Designing a minibinder against a Sneathia HTH cro/C1-type domain-containing protein

The starting design was a helical minibinder of 94 residues, and it had no dependable predicted position on its target, an HTH cro/C1-type domain-containing protein from Sneathia. The target sequence used here may be a single domain of that protein. All structures and binding outcomes below were computed, and none was measured in an experiment.

Target: MKYKYQNLKDTIKEKGYMLEYIARELGISPITLNSKIKGTCPFKLPEMYKIIDTLDLKKEDILNIFFEIKSH

Starting design: SEEEEFEEEIEEAEEAVKGLSPKGKKQVEKIIAAFKKGSKDQFEKAFDAMIAFMKPFSKEAGEKDEKDQELVQKIFEKIFGNPAVQKALAKILQ

Structure prediction before any mutation:
Amino acid sequence: MKYKYQNLKDTIKEKGYMLEYIARELGISPITLNSKIKGTCPFKLPEMYKIIDTLDLKKEDILNIFFEIKSH
Amino acid sequence: SEEEEFEEEIEEAEEAVKGLSPKGKKQVEKIIAAFKKGSKDQFEKAFDAMIAFMKPFSKEAGEKDEKDQELVQKIFEKIFGNPAVQKALAKILQ
Repeated sequence: MKYKYQNLKDTIKEKGYMLEYIARELGISPITLNSKIKGTCPFKLPEMYKIIDTLDLKKEDILNIFFEIKSH
Repeated sequence: SEEEEFEEEIEEAEEAVKGLSPKGKKQVEKIIAAFKKGSKDQFEKAFDAMIAFMKPFSKEAGEKDEKDQELVQKIFEKIFGNPAVQKALAKILQ
């Protein structure tokens, strides 16, 4: 079964971050972060912004990750 | 049709923004107005304005701001979840 935010999970790994680190930045547990990435728990706006800032996401990345808009 | 669904969603967003406190209401209205115009340039400006608007909410203020954040989140999710908006933004990524 594919995660709702699989592109986010892949991007975290590609940039060399641990999920635990991202969860700490958001102020949530790694279990909670995994649930949000799966799509069983929604991201809040402050959490989305923190991910954008922490990963230094560009406009294209934000659209692909959080809004499921692909460039091709 | 996609145009009818988009217009309905914009009307719902305009109504929902009336429930916001004054703190961010004007900025969200500006973002919605840009999406309503529907040009490529306006979609890009609205997206950039949305990202810039999210930064103040990440600072976490009081309990009143949480209700505004939930309303704003619903408004943005409805607009960006719309197929016409997604199609227009996908062209920008080309």

Every change was made to the binder, and each design was built from the running best and compared with it.

Design 1. M54Y, in helix 3, had a negative predicted effect. It exchanged a flexible, nonpolar side chain for a rigid aromatic ring with a hydroxyl. Neither version of the binder could be placed reliably on the target, so no particular contact explains the decline. The starting design remained the running best.

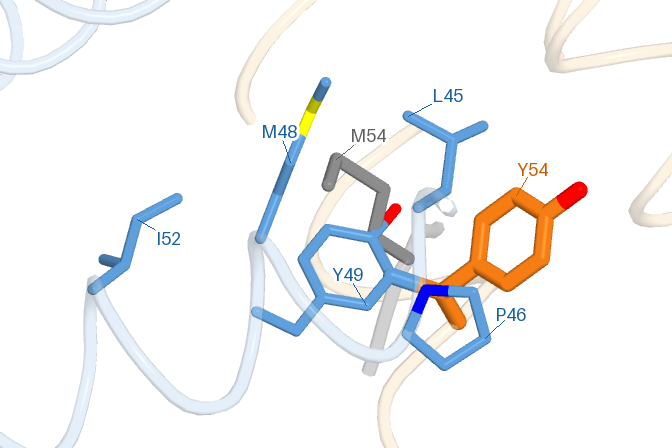
M54Y near target L45, P46, M48, Y49 and I52, with the old side chain in gray, the new one in orange and target residues in blue. Here and below, any dashes link polar atoms that lie close in one sampled model; the text goes by what most predictions agree on, which may be fewer bonds.

Design 2. G81S, in helix 4, left predicted affinity about where it was. Serine adds a small polar group and restricts the backbone more than glycine does, but the binder's position stayed uncertain. The change was not kept.

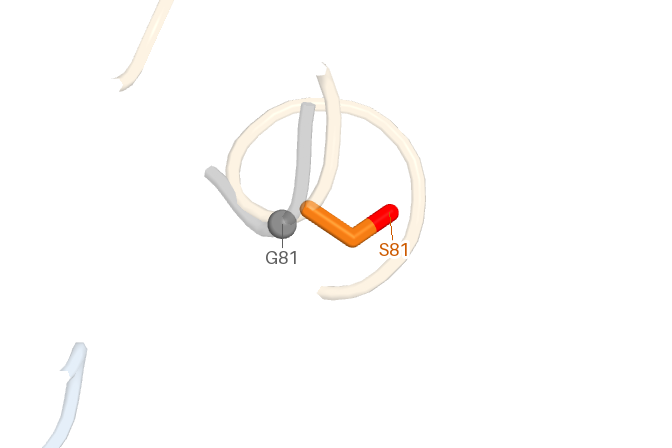
G81S, with no target residue near enough to be drawn.

Design 3. I51K+F80Q, in helices 3 and 4 respectively, was predicted to be harmful. Both changes replaced hydrophobic side chains with polar ones, which may have removed surface useful for folding or binding. With no settled binding mode and no separate test of either change, the cause remained open. The pair was discarded.

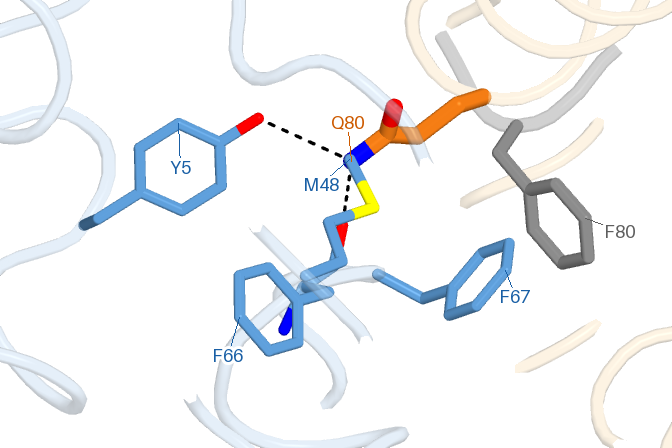
F80Q near target Y5, M48, F66 and F67, with the old binder laid onto the new pose.

Design 4. F47V, in helix 3, was predicted to be harmless but brought no gain. A large aromatic side chain became a small branched one. Because the binder still lacked a defined site, this said little about what the position would need in a formed interface. F47 stayed.

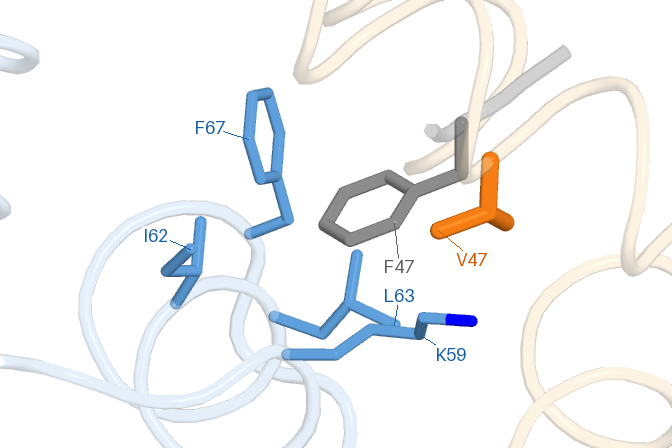
F47V near target K59, I62, L63 and F67.

Design 5. With E8K, in helix 1, the predicted effect was neutral. Reversing this charge from negative to positive did not resolve where the binder sat, and the starting design continued as the running best.

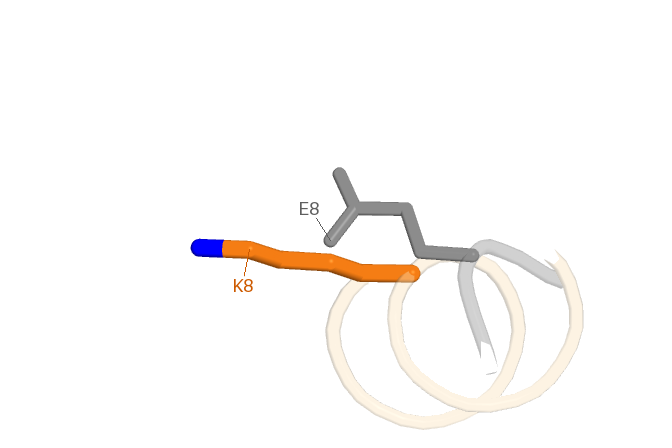
E8K, shown without target residues because none lies close enough.

Design 6. Predicted affinity was lower with F76H, in helix 4. Histidine keeps a ring but is smaller and more polar than phenylalanine, so a loss of hydrophobic surface is a plausible cause. The docking was too uncertain before and after to confirm this, and F76 was retained.

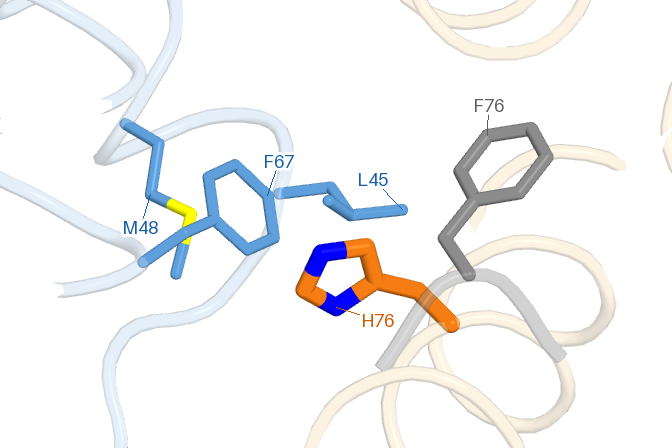
F76H near target L45, M48 and F67.

Design 7. A90K, in helix 5, raised predicted affinity. The binder now had an interpretable position, in which the new lysine just grazed target L63 and N64. Lysine's long carbon chain can lie against a leucine while its charged tip stays in water, although so light a touch does not fully explain the gain. This design became the running best.

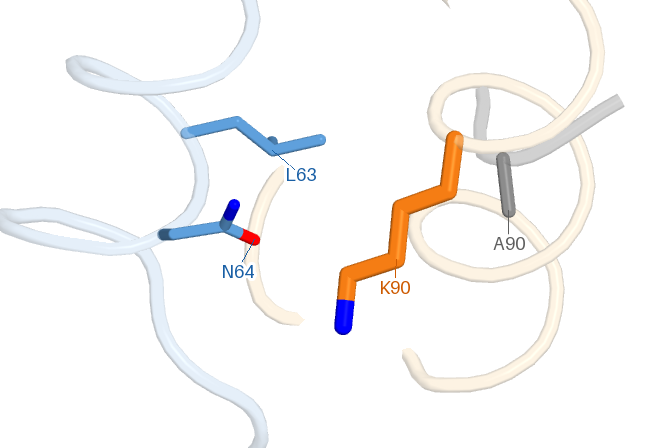
A90K beside target L63 and N64, with the old binder superimposed on the new pose.

Design 8. For L93I+Q94F, at the end of helix 5 and in the tail beyond it, the predicted effect was negative. Binder L93 had rested against target K59 and E60, and binder Q94 had brushed E60. After the changes, the binder could no longer be placed with confidence. Isoleucine branches closer to the backbone than leucine, and phenylalanine is a poor partner for a glutamate's charge, so either could have contributed. Neither was kept.

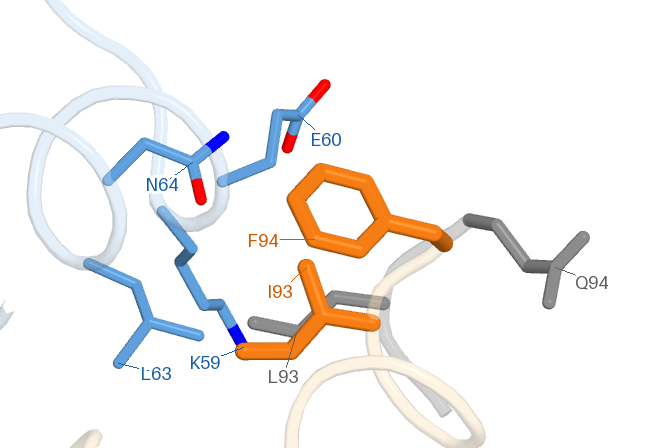
L93I+Q94F near target K59, E60, L63 and N64.

Design 9. A49K, in helix 3, made little difference to predicted affinity. Neither alanine nor lysine made lasting contact with the target, which probably explains why the added length and charge were tolerated. The running best still carried A90K alone.

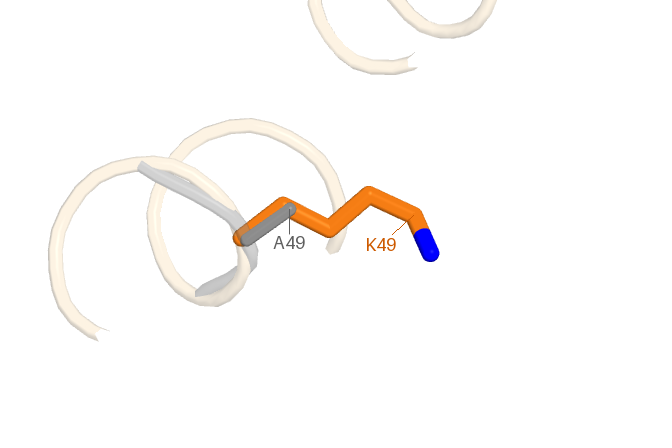
A49K, with no target residue within drawing distance.

Design 10. Q73V+Q86N, in helices 4 and 5 respectively, gave much higher predicted affinity. Binder Q73 had lain against target L45 and M48, and valine kept those partners while adding K44. At binder position 86, the shorter asparagine preserved the hydrogen bond to the backbone of target F67 and the contact with I69, but no longer reached L63. Elsewhere, binder F53 met target L45, binder M54 met target I52, and binder Q69 met target K44. A compact, nonpolar valine suits leucine and methionine neighbors and may have let helices 3 and 4 settle more snugly. The changes were only tried together, however, so neither can take the credit alone. Both entered the running best.

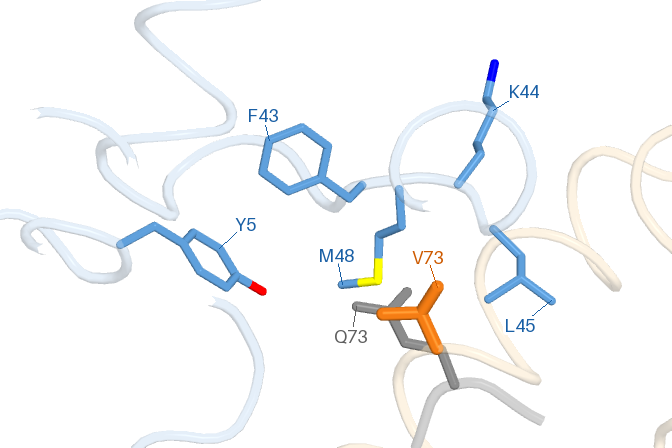
Q73V among target Y5, F43, K44, L45 and M48.

Design 11. E77Q, in helix 4, was predicted to be helpful. The glutamate had formed a salt bridge with target K4, hydrogen-bonded to Y5 and leaned on F67. Glutamine gave up the salt bridge, kept the Y5 and F67 interactions, and gained a hydrogen bond to the backbone of target F66. Its amide can donate a hydrogen bond, which a charged glutamate cannot, and a neutral group costs less to bury beside an aromatic ring. These advantages apparently outweighed the lost charge pair. E77Q was carried forward.

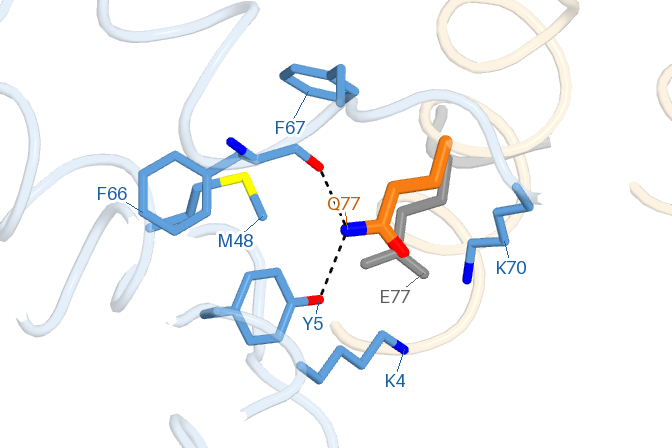
E77Q surrounded by target K4, Y5, M48, F66, F67 and K70.

Design 12. F76I, in helix 4, had a strongly negative predicted effect. Phenylalanine had spanned target L45 and F67, whereas isoleucine reached only F67, and binder V72 also lost touch with L45. Hydrophobicity alone was evidently not enough. Together with the earlier histidine result, this suggests that the position needs a side chain that is both large and nonpolar. The change was rejected.

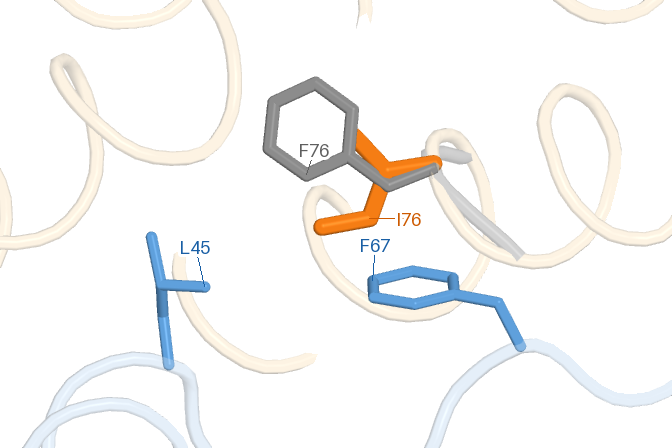
F76I with target L45 and F67.

Design 13. Predicted affinity fell sharply with Q69D, in helix 4. Binder Q69 had sat against target K44 and P46, with its backbone hydrogen-bonded to that of target L45. Aspartate touched K44 and L45 but lost P46 and the backbone bond, and it formed no salt bridge with the lysine. Helix 3 suffered too, as binder M54, F57 and S58 parted from target I52, L45 and P46, respectively. The shorter, charged side chain seems to have fitted poorly where the target's hydrophobic helix begins. Q69 stayed.

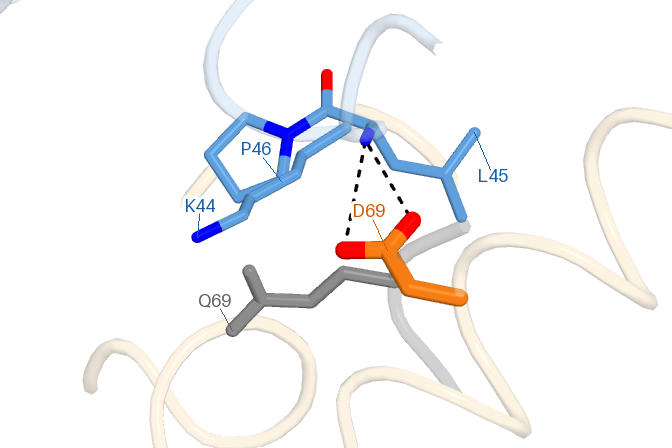
Q69D beside target K44, L45 and P46.

Design 14. V73M, in helix 4, was predicted to be very harmful. Methionine held on to target L45 and M48 and reached F67, but let go of K44. Although binder Q69 picked up target L45, the contacts that binder F53, M54 and Q69 had gained in design 10 disappeared. The longer side chain may have propped the surfaces apart, so the running best kept its valine.

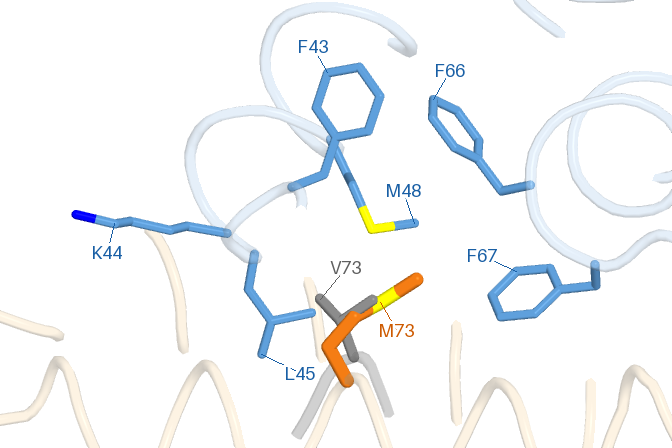
V73M among target F43, K44, L45, M48, F66 and F67.

Design 15. K55R, in helix 3, had no clear predicted effect. Both side chains lay against target Y49, and binder S58 gained a contact with the same tyrosine. Either long, positively charged residue can rest along an aromatic ring, which may be why they were interchangeable. The change was not adopted.

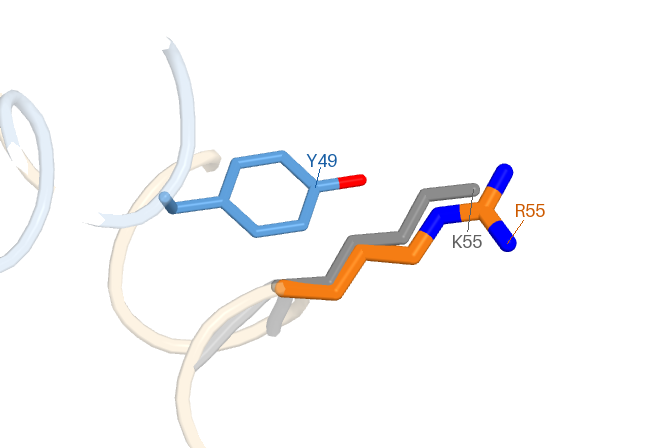
K55R next to target Y49.

Design 16. F47Y, in helix 3, left predicted affinity essentially unchanged. Phenylalanine had nestled among target K59, I62, L63 and F67. Tyrosine stayed against K59 and L63 and hydrogen-bonded to their backbone, but lost I62 and F67. Binder M54 gained target F67 and binder S58 gained target Y49, while binder K87 lost target I69. The new polar bonds seem to have roughly offset the lost packing, and F47 was retained.

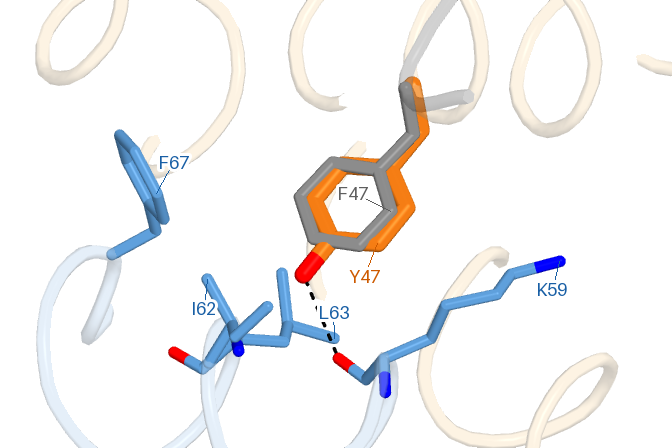
F47Y with target K59, I62, L63 and F67.

Design 17. Q69D+G81S, both in helix 4, gave far lower predicted affinity. Aspartate again touched target K44 and L45 and lost P46, though this time it made a hydrogen bond to the L45 backbone. Binder G81 had only skimmed the target loop from F67 to K70, whereas serine hydrogen-bonded to the backbone of F67 and E68. Binder S58 and N86 gained target Y49 and L63, respectively, but binder E66 and V73 both lost target K44. Since Q69D had been so costly alone, it was the likelier cause, and the serine's bonds did not compensate. Both changes were dropped.

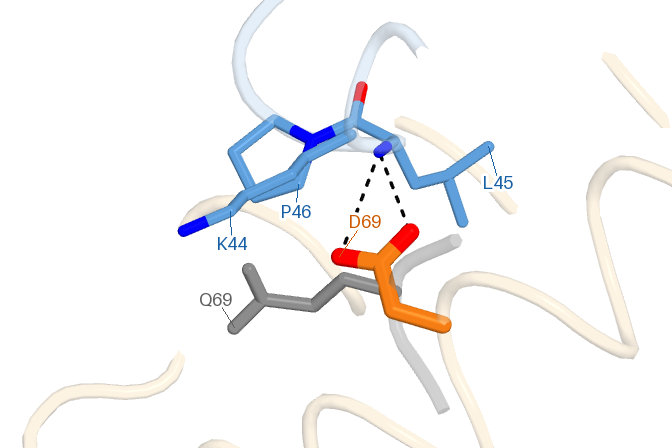
Q69D near target K44, L45 and P46.

Design 18. For V73W, in helix 4, the predicted effect was strongly negative. Tryptophan kept target L45 and M48 and traded K44 for F66. Helix 3 appeared to shift: binder D48 came against target K59, and binder I51 and K55 formed backbone hydrogen bonds to target Y49. Meanwhile, binder F53 and F57 lost target L45, and binder M54 lost target I52. As with methionine, extra bulk seems to have disturbed the neighboring packing. V73 remained.

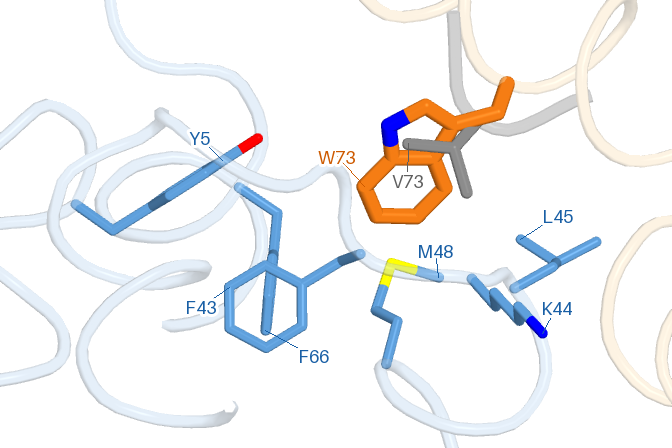
V73W among target Y5, F43, K44, L45, M48 and F66.

Design 19. E7K+Q69D, in helices 1 and 4 respectively, was predicted to be highly harmful. Binder position 7 had no persistent target partner with either charge. Aspartate retained only target K44, losing P46 and the backbone bond to L45. Binder N86 gained target L63, but binder M54, V73 and F76 separated from target I52, K44 and L45, respectively. The repeated loss of the P46 contact and of nearby packing again pointed to Q69D. Neither change was kept.

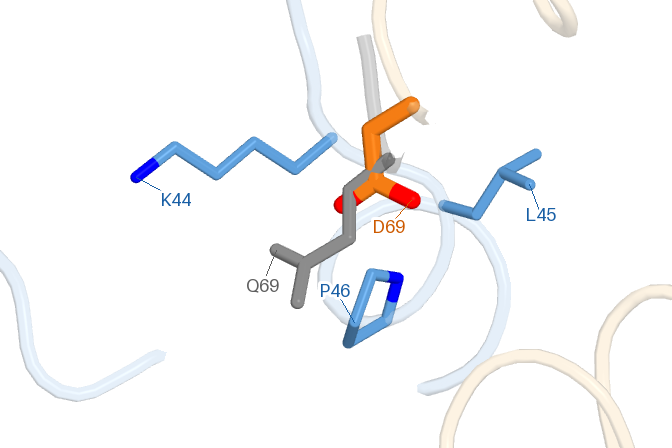
Q69D alongside target K44, L45 and P46.

The best design overall was design 11, which carried Q73V+E77Q+Q86N+A90K. Its predicted affinity was far higher than that of the starting design, and it had a confidently modelled interface built from helices 3, 4 and 5.

Final design: SEEEEFEEEIEEAEEAVKGLSPKGKKQVEKIIAAFKKGSKDQFEKAFDAMIAFMKPFSKEAGEKDEKDQELVVKIFQKIFGNPAVNKALKKILQ

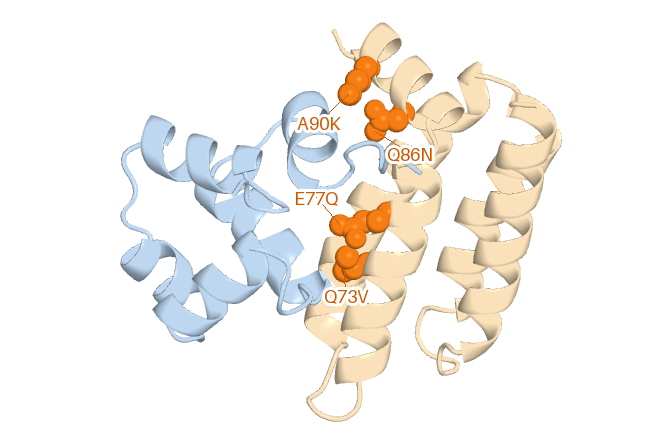
The final complex, with the target in pale blue, the binder in pale orange and the side chains that differ from the start as orange spheres.

For this target, the predictions favor a binder that covers the hydrophobic surface formed by target L45, M48, I52, I62, L63 and F67. Binder F53, M54, F57, V72 and V73 gather around target L45, binder F47, M50 and F80 meet target F67, and binder F76 bridges the two. The preferred side chains are large and nonpolar at binder position 76 and compact and nonpolar at 73. Phenylalanine and tyrosine do about equally well at 47, as do lysine and arginine at 55.

Around that core, the predictions favor neutral amides. Binder Q69 sits by target K44 and P46, binder Q77 bonds to target Y5 and the F66 backbone, and binder N86 bonds to the target F67 backbone, though its separate contribution is unknown. Binder K90 and L93 cover the edge near target L63, K59 and E60. Salt bridges join binder E44 and D48 to target K59 and binder E66 to target K44, but these were not tested by substitution.

The predictions argue against aspartate at binder position 69, methionine or tryptophan at 73, and a smaller or more polar residue at 76. They also discourage placing an acid somewhere simply because a target lysine is near, or accepting a new contact at the expense of the packing around target L45.